The target is a flavodoxin from Micrococcales, and the sequence shown may be one domain of it: MRVLVTVSSRHGGTAEIGRTVAQVLRDAGHEVTETDPDEVGGLEGVDAVVLGSSVYVGRLAAALRELVDRQAGRLAALPVWLFWSGPVGNPPLPAEEPDDVRAVARRVGAREVKCFPGRLQREELGLAERALVAMIEAEQGDFRDFADVEEWAAGIARDLSRPFRVSRG
The binder is a nanobody, a single-domain antibody fragment, and its starting sequence is: QVQLVESGGGLVQAGGSLRLSCAASGYISSIAAIGWYRQAPGKERELVAGIIFSLGKIYYADSVKGRFTISRDNAKNTVYLQMNSLKPEDTAVYYCAAVLLDDPDYLYWGQGTQVTVSS

Structure prediction before any mutation:
């Protein structure tokens, strides 16, 4: 199937997760295009979509939100998976799904919403980001679990290789 | 463009209380968070309390927990820092700073207000 993987990433950590998802789908025999949300011109010829975004102060990246705004109807007619990355620490926090993520998932009819722990490196942050990190007491480090990413992507690949599933539950 | 104006500083005896105000004007709808910082002579500016509006998260530094309370009056676009049980080591210039969604790499600072706690 032809799959669009489109990921917005502030410091590259979420983009690496997106690249891993795309590679797993390619290895499973799917034709995958990776395009920044700002550069998505349309969804013609696309059979499925994986949306990804870093979450900053409870918000999905603007580029992803804007893509959803301009393509909501077409996205809702396709199989869509959504992932977000933001939690850090051991255990990763915050654990709650942001309202922004929930709203987008509902609007596009996402088949699944997945949270992946992220990467937070203080030297990559601007002054305002450091202030927010301090206020939320966020732990520095790389908490990503690429085995979990690969397992999730393999599930997508299997779903796309099967007859349409009726259940959403 | 956001402007912040602090007020409410002054001289107080140890054990006393002060309430600082941070009044915001301009593009206030774009403010994601307000933090209160303090800077004592010869020391670096440190975050003592903060509020993240989008998450409803409130932060206090360990040195002020249980004594300081941050609150917000949405109608007045003002964030307050209630400072109780003040100690001489709380003596500092207190600043509020805003983080904007559209400019996440830059802090917008107020002018500062002096707090002096006499023993």
């Amino acid at each position: 199937m032809r799959v669009l993987v489109t990921v917005s990433s502030r410091h590259g950590g979420t983009a690496e997760i997106g690249r891993t998802v795309a590679q797993v789908l390619r290895d499973a025999g799917h034709e995958v295009t990776e395009t920044d949300p700002d550069e998505v011109g349309g969804l013609e010829g696309v059979d499925a979509v994986v949306l990804g975004s870093s979450v900053y102060v409870g918000r999905l990246a603007a580029a992803l939100r804007e893509l959803v705004d301009r393509q909501a109807g077409r996205l809702a007619a396709l199989p869509v998976w959504l992932f977000w990355s933001g939690p850090v620490g051991n255990p990763p926090l915050p654990a709650e799904e942001p309202d922004d993520v929930r709203a987008v998932a509902r609007r596009v009819g996402a088949r699944e919403v997945k949270c992946f722990p992220g990467r937070l490196q203080r030297e990559e942050l601007g002054l305002a980001e450091r202030a927010l990190v301090a206020m939320i007491e966020a732990e520095q480090g790389d908490f990503r679990d690429f085995a979990d990413v690969e397992e999730w992507a393999a599930g997508i690949a299997r779903d796309l290789s099967r007859p349409f599933r009726v259940s959403r539950g | 463009q956001v402007q912040l104006v602090e007020s409410g500083g002054g001289l107080v005896q140890a054990g006393g209380s002060l309430r600082l105000s941070c009044a915001a004007s301009g593009y206030i709808s774009s403010i994601a968070a307000i933090g209160w910082y303090r800077q004592a002579p010869g020391k670096e500016r440190e975050l003592v309390a903060g509020i993240i509006f989008s998450l409803g998260k409130i932060y206090y530094a360990d040195s002020v927990k249980g004594r300081f309370t941050i609150s917000r009056d949405n109608a007045k676009n003002t964030v307050y820092l209630q400072m109780n049980s003040l100690k001489p080591e709380d003596t500092a210039v207190y600043y509020c700073a805003a983080v904007l969604l559209d400019d996440p790499d830059y802090l917008y600072w107020g002018q500062g207000t002096q707090v002096t706690v006499s023993s």
Every structure and binding outcome described here is a computational estimate based on modelled interfaces, and none has been measured. Residues are numbered sequentially along each chain as shown, not by an antibody numbering scheme.

The first round puts valine in place of the binder's Leu107, in CDR3. The variant is a poorer predicted binder, so the parent sequence stays as it was. In the parent sequence, Leu107 rests against Leu127 and Ala128, two residues on a helix of the target. With valine there, the model no longer settles on a reliable placement. Valine is also greasy but smaller, so it probably fills less of the space beside those helix residues.

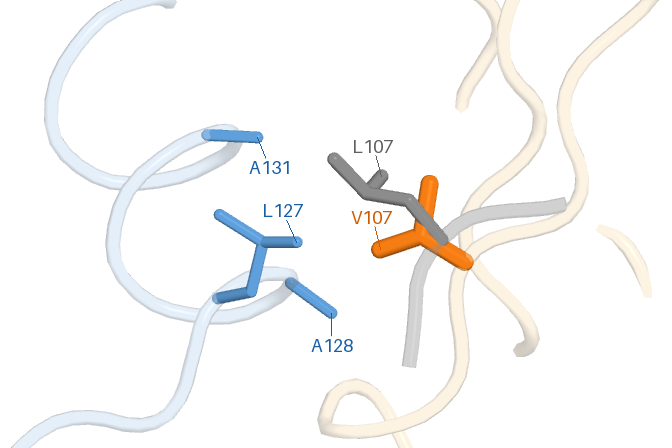
Valine in place of the binder's Leu107, laid onto the earlier design's pose, with the old side chain in gray, the new one in orange and the target's Leu127, Ala128 and Ala131 in blue. Here and below, any dashes link polar atoms that lie close in one sampled model; the description keeps to bonds found in a majority of the models.

The next round makes two neighboring changes in CDR2: methionine in place of Ile51 and leucine in place of Ile52. Predicted affinity is lower, and neither change is kept. Of the two parent residues, Ile52 does more at the interface, lying against the target's Leu132, Met135 and Ile136, while Ile51 only grazes Met135. Neither new side chain is placed with confidence. All the residues involved are hydrophobic, so the likely problem is shape rather than polarity, but the pair cannot show which change does the harm.

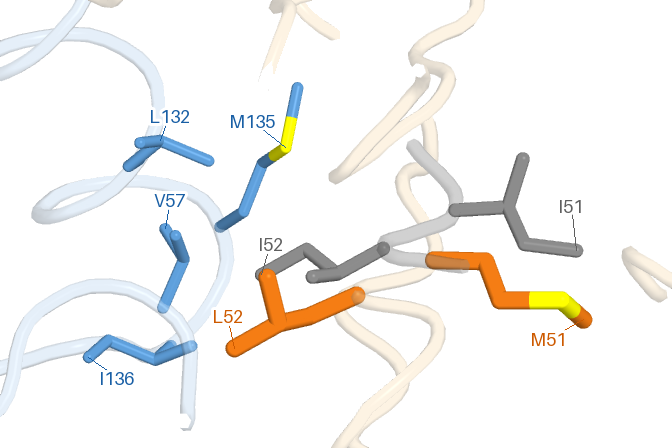
Leucine in place of Ile52 and methionine in place of Ile51, with the target's Val57, Leu132, Met135 and Ile136.

Now isoleucine goes in place of Gly50, at the start of CDR2. By the model, the variant is far less likely to bind, and the parent sequence stands. Gly50 has no side chain and makes only slight contact with the target's Met135. The isoleucine has no dependable modelled position. The likeliest reason is bulk: a branched side chain now needs room where the parent sequence had none to place.

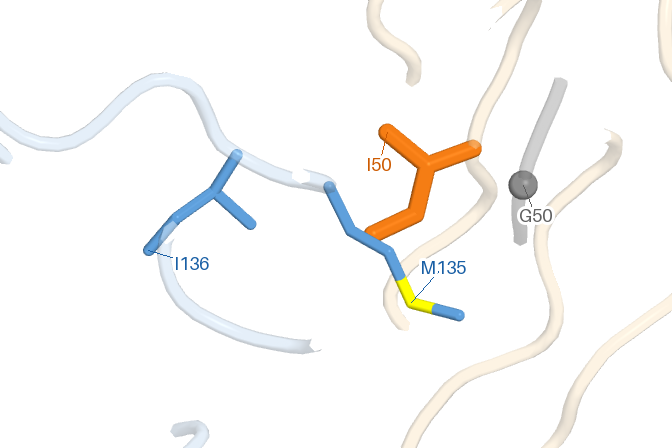
Isoleucine in place of Gly50, with the target's Met135 and Ile136.

Leucine in place of Tyr59, near the end of CDR2, is the next change. Computed binding goes down, and Tyr59 is retained. The tyrosine lies against the target's Met135, on the helix, and Glu137, in the loop that follows. The leucine has no trustworthy placement against either. Leucine is hydrophobic but lacks the aromatic ring, and losing that broad, flat surface may be what costs the design.

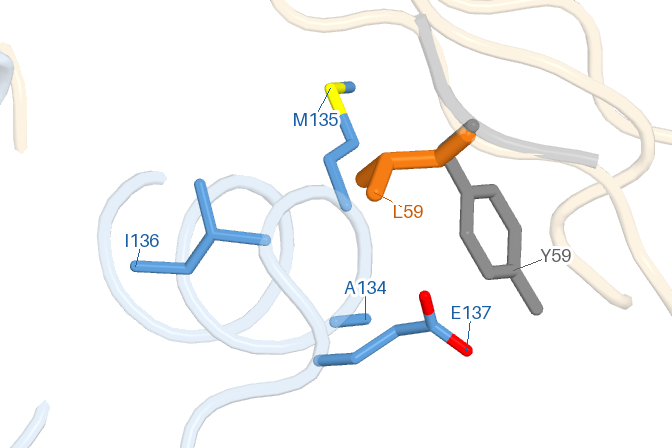
Leucine in place of Tyr59, laid onto the earlier design's pose, with the target's Ala134, Met135, Ile136 and Glu137.

In CDR3, this round sets tyrosine in place of Val99. Predicted affinity is essentially unchanged, and without a gain the parent sequence is kept. Val99 touches the target's Ala128 and Leu132. Tyr99 keeps both contacts, adds one with Glu129 and forms a hydrogen bond with Arg10, while the binder's Leu101 gains contact with Val57. In exchange, the binder's Pro104 loses its contact with Arg10 and its backbone hydrogen bond with Glu129. The new contacts may simply be offset by the lost ones.

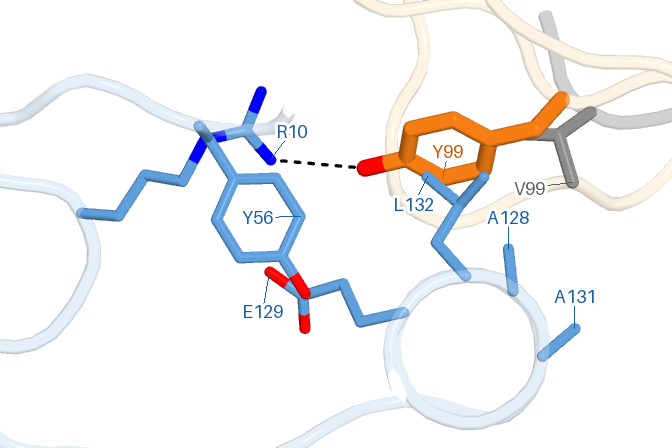
Tyrosine in place of Val99, with the target's Arg10, Tyr56, Ala128, Glu129, Ala131 and Leu132.

Another paired round follows: leucine in place of Ile34, in CDR1, and arginine in place of Tyr59. The double variant is a poorer predicted binder and is set aside. In the parent sequence, Ile34 makes only marginal contact with the target's Met135, whereas Tyr59 covers Met135 and Glu137. The model places neither replacement reliably. Arginine could in principle attract the negative charge of Glu137, but it gives up the aromatic ring beside Met135, which is a plausible reason for the drop. Since Ile34 changed as well, the blame cannot be assigned with certainty.

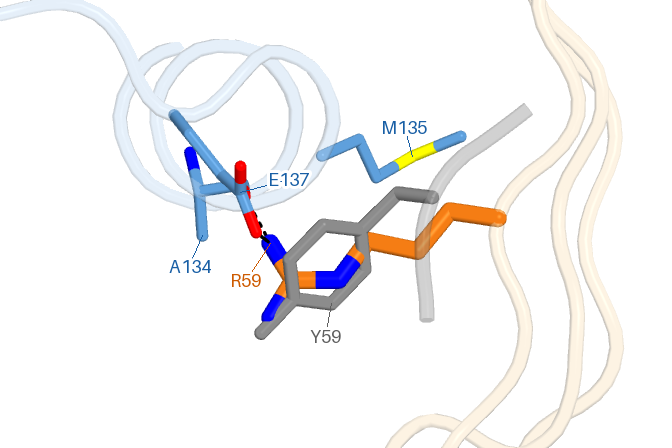
Arginine in place of Tyr59, with the target's Ala134, Met135 and Glu137.

The next round returns to Leu107, this time with glycine in its place. The model makes this variant less likely to bind, and the leucine remains. Glycine has no side chain to offer the target's Leu127 and Ala128, and the position loses its confident placement. This fits the result with valine: both replacements are smaller than leucine, and both are predicted to weaken binding.

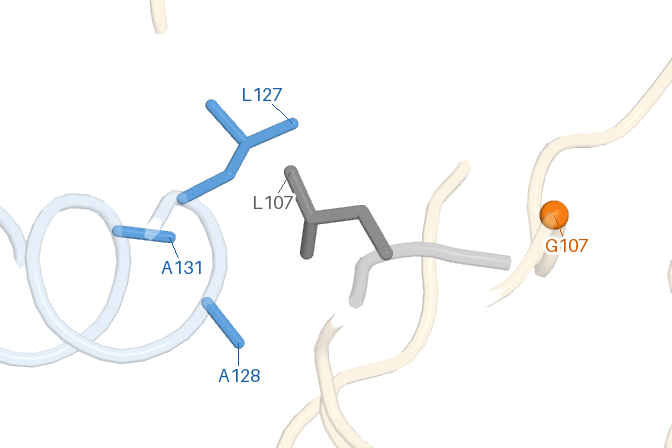
Glycine in place of Leu107, laid onto the earlier design's pose, with the target's Leu127, Ala128 and Ala131.

Leucine in place of Val99 is tried next. Computed binding falls, so Val99 stays. The valine's contacts with Ala128 and Leu132 on the target helix give way to a leucine that the model cannot place firmly. The contacts do not explain why. Size alone is a poor answer, because the larger tyrosine held its ground at this same position.

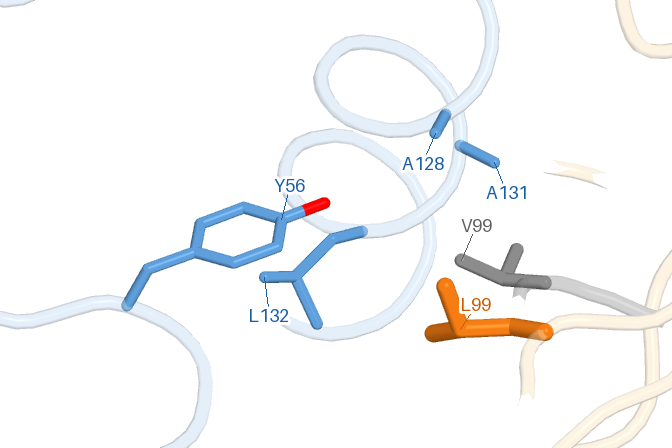
Leucine in place of Val99, with the target's Tyr56, Ala128, Ala131 and Leu132.

This round puts tryptophan in place of Gly50. Predicted affinity is far lower, and the glycine is kept. The slight contact between Gly50 and the target's Met135 is replaced by a large ring system with no reliable position. As with isoleucine, the simplest inference is that a bulky side chain does not fit here.

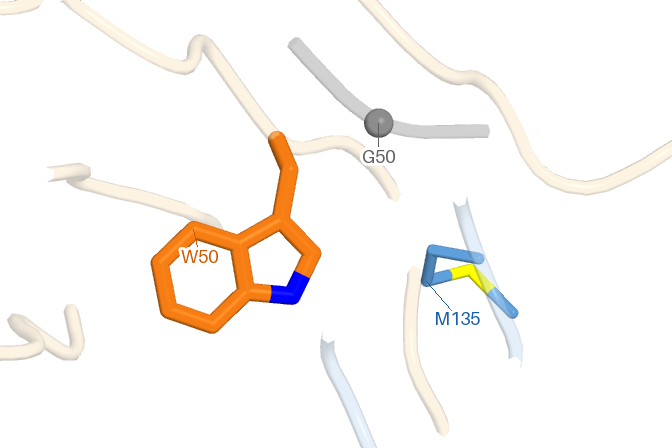
Tryptophan in place of Gly50, with the target's Met135.

Methionine in place of Ile52 now tests that CDR2 position alone. The variant is a poorer predicted binder, and the parent sequence is unchanged. Ile52 sits against Leu132, Met135 and Ile136 of the target, and methionine finds no dependable placement there. Methionine is hydrophobic too, but it is longer and more flexible, so it may fit less snugly than the compact, branched isoleucine.

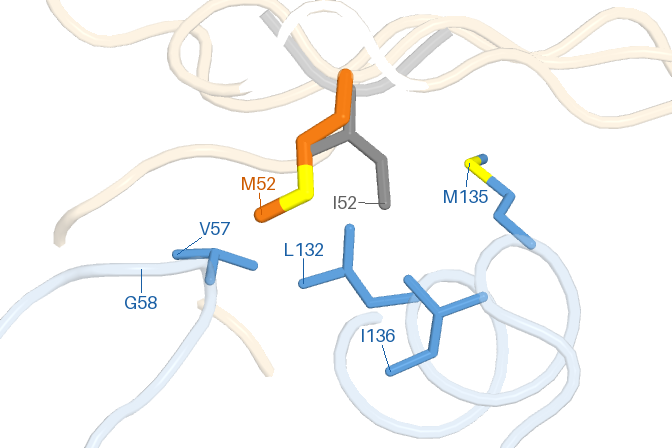
Methionine in place of Ile52, laid onto the earlier design's pose, with the target's Val57, Gly58, Leu132, Met135 and Ile136.

Back in CDR3, phenylalanine goes in place of Leu101. Predicted affinity is higher, and Phe101 becomes part of the parent sequence. Leu101 had only light contact with Val57 and Arg59, in a loop of the target; Phe101 lies firmly against both. The binder's Ala32 also gains contact with Val57, while its Leu47 loses contact with Ala134. The larger aromatic surface probably covers the loop better than leucine did.

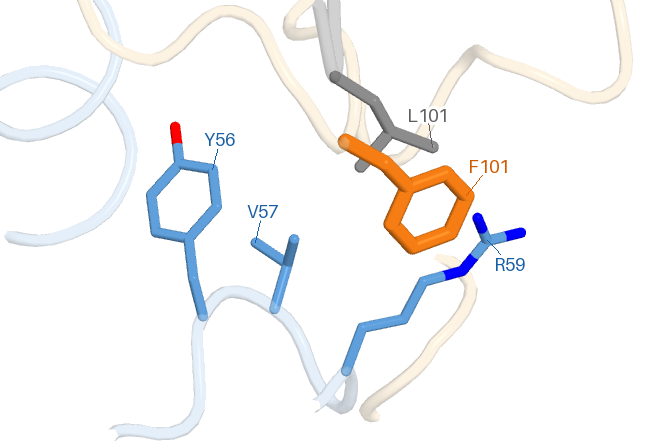
Phenylalanine in place of Leu101, with the target's Tyr56, Val57 and Arg59.

With Phe101 in place, the next change is asparagine in place of Asp105. The model sees no real difference in binding, so the aspartate stays. In this parent sequence, Asp105 sits close to the target's Glu129, and both carry negative charge. Asparagine is neutral and makes only faint contact with Gly126, Leu127 and Ala128. Removing the like charge might be expected to help, but any relief seems too small to register, perhaps because the new contacts are so weak.

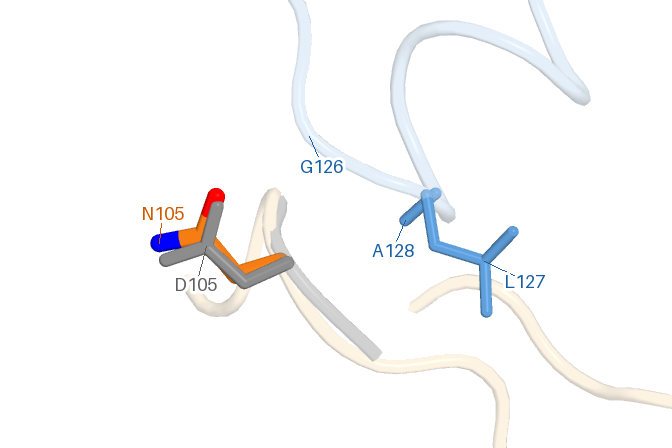
Asparagine in place of Asp105, with the target's Gly126, Leu127 and Ala128.

Two CDR3 changes come together here: isoleucine in place of Val99 and serine in place of Tyr106. The pair is a better predicted binder, and both changes are carried forward. Ile99 touches the same two target residues as the valine did, Ala128 and Leu132. Ser106, like Tyr106 before it, has only a passing contact with Ala128. The listed contacts therefore hardly move and do not explain the gain. Isoleucine's extra bulk may fill the helix surface a little better, but the pair was never split, so neither change can claim the credit.

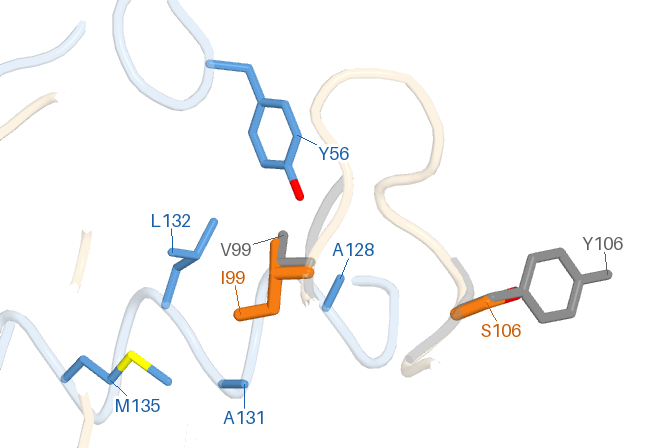
Isoleucine in place of Val99 and serine in place of Tyr106, with the target's Tyr56, Ala128, Ala131, Leu132 and Met135.

The next round sets tryptophan in place of Pro104, also in CDR3. Computed binding goes up, and Trp104 joins the parent sequence. Pro104 already touched the target's Arg10, Tyr56 and Glu129, with backbone hydrogen bonds to Ala128 and Glu129. Trp104 keeps all of this and reaches Val57 and Leu132 as well. Elsewhere, the binder's Ile52 gains Val57, and its Asp102 meets Ala62 and forms a salt bridge with Arg65. Ala32 loses Val57, and Asp105 loses a backbone hydrogen bond with Leu127. The likely reason for the gain is tryptophan's large aromatic surface, which spans more of the target than proline can.

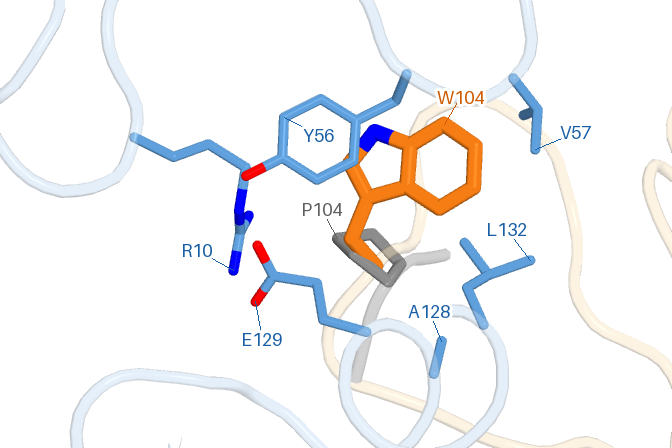
Tryptophan in place of Pro104, with the target's Arg10, Tyr56, Val57, Ala128, Glu129 and Leu132.

Threonine in place of Ile28, in CDR1, is now combined with tryptophan in place of Tyr59. Predicted affinity stays level, and neither change is adopted. Position 28 has no steady contact with the target before or after. Trp59 keeps Met135 and Glu137, adds Ala134 and makes a hydrogen bond to that residue's backbone. Asp105 regains its backbone hydrogen bond with Leu127, but the binder's Lys57 loses contact with Ile136. Tryptophan preserves the aromatic character of the position, which may be why binding holds, though the added contacts bring no predicted benefit.

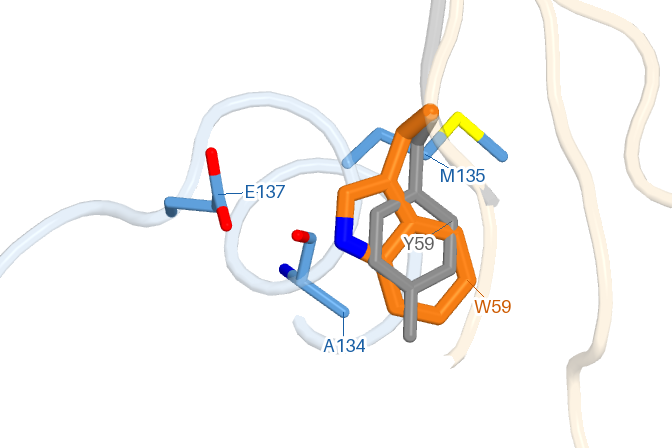
Tryptophan in place of Tyr59, with the target's Ala134, Met135 and Glu137.

Tryptophan in place of Ile52 follows. By the model, this variant is far less likely to bind, and Ile52 remains. In the current parent sequence, Ile52 touches Val57, Leu132 and Met135 of the target. The tryptophan has no credible placement among them. It is much larger than isoleucine, and probably too large for the space.

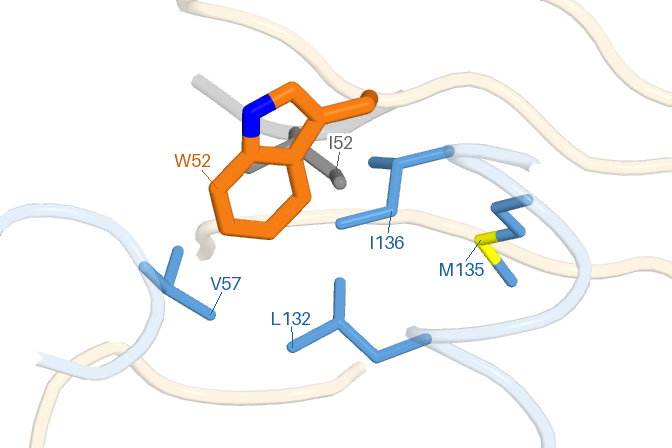
Tryptophan in place of Ile52, with the target's Val57, Leu132, Met135 and Ile136.

That leaves the parent sequence from the Trp104 round as the best design. It carries four changes from the start, all in CDR3: Ile99, Phe101, Trp104 and Ser106. Its predicted affinity is far higher than that of the starting sequence, though its modelled interface earns only moderate confidence: QVQLVESGGGLVQAGGSLRLSCAASGYISSIAAIGWYRQAPGKERELVAGIIFSLGKIYYADSVKGRFTISRDNAKNTVYLQMNSLKPEDTAVYYCAAILFDDWDSLYWGQGTQVTVSS

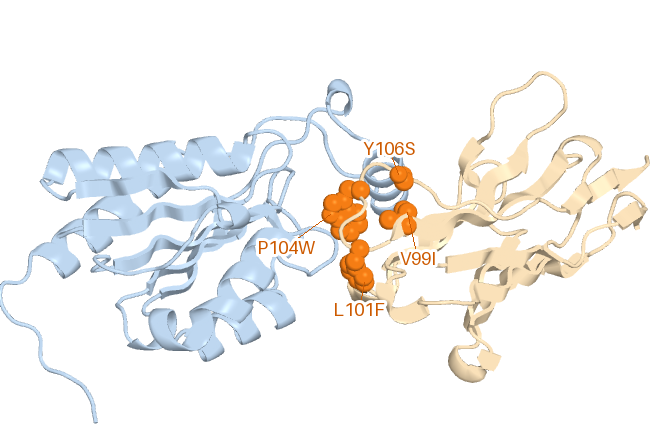
The whole final complex, with the target in pale blue, the binder in pale orange and the side chains that differ from the start as orange spheres.

Taken together, the predictions favor a binder that lays a mostly hydrophobic surface along the target helix containing Leu127, Ala128, Leu132, Met135 and Ile136, and reaches over to the loop around Tyr56, Val57 and Arg59.

CDR3 carries much of this. Position 107 favors leucine, since both smaller replacements are predicted to be worse. Position 101 favors phenylalanine over leucine, and position 104 favors tryptophan over proline; each of these was tested alone, and each broadens contact with the target. Position 99 is subtler: leucine does worse than valine, tyrosine does about as well, and isoleucine appears in the best design but arrived together with Ser106, so the merit of either remains open. At position 105, aspartate and asparagine are predicted to be equivalent, even though the final model pairs Asp105 with Arg10 while leaving it near the like-charged Glu129.

In CDR2, position 52 favors isoleucine. Methionine and tryptophan each fail there alone, and leucine fails alongside a second change. Position 59 seems to want an aromatic side chain: leucine is worse, arginine is worse in a pair, and tryptophan, also in a pair, holds level. The final model also has Ser54 bonding to the backbone of Val57 and Asp102 pairing with Arg65, but neither residue was varied, so their worth is untested.

What to avoid is clearest at position 50, where both bulky replacements for glycine are predicted to be severely damaging. Next come tryptophan at position 52 and any trimming of Leu107. The broader lesson is that extra size helps only where the target has surface left to cover, as at positions 101 and 104, and that even added contacts, as with Tyr99 or Trp59, do not guarantee stronger predicted binding.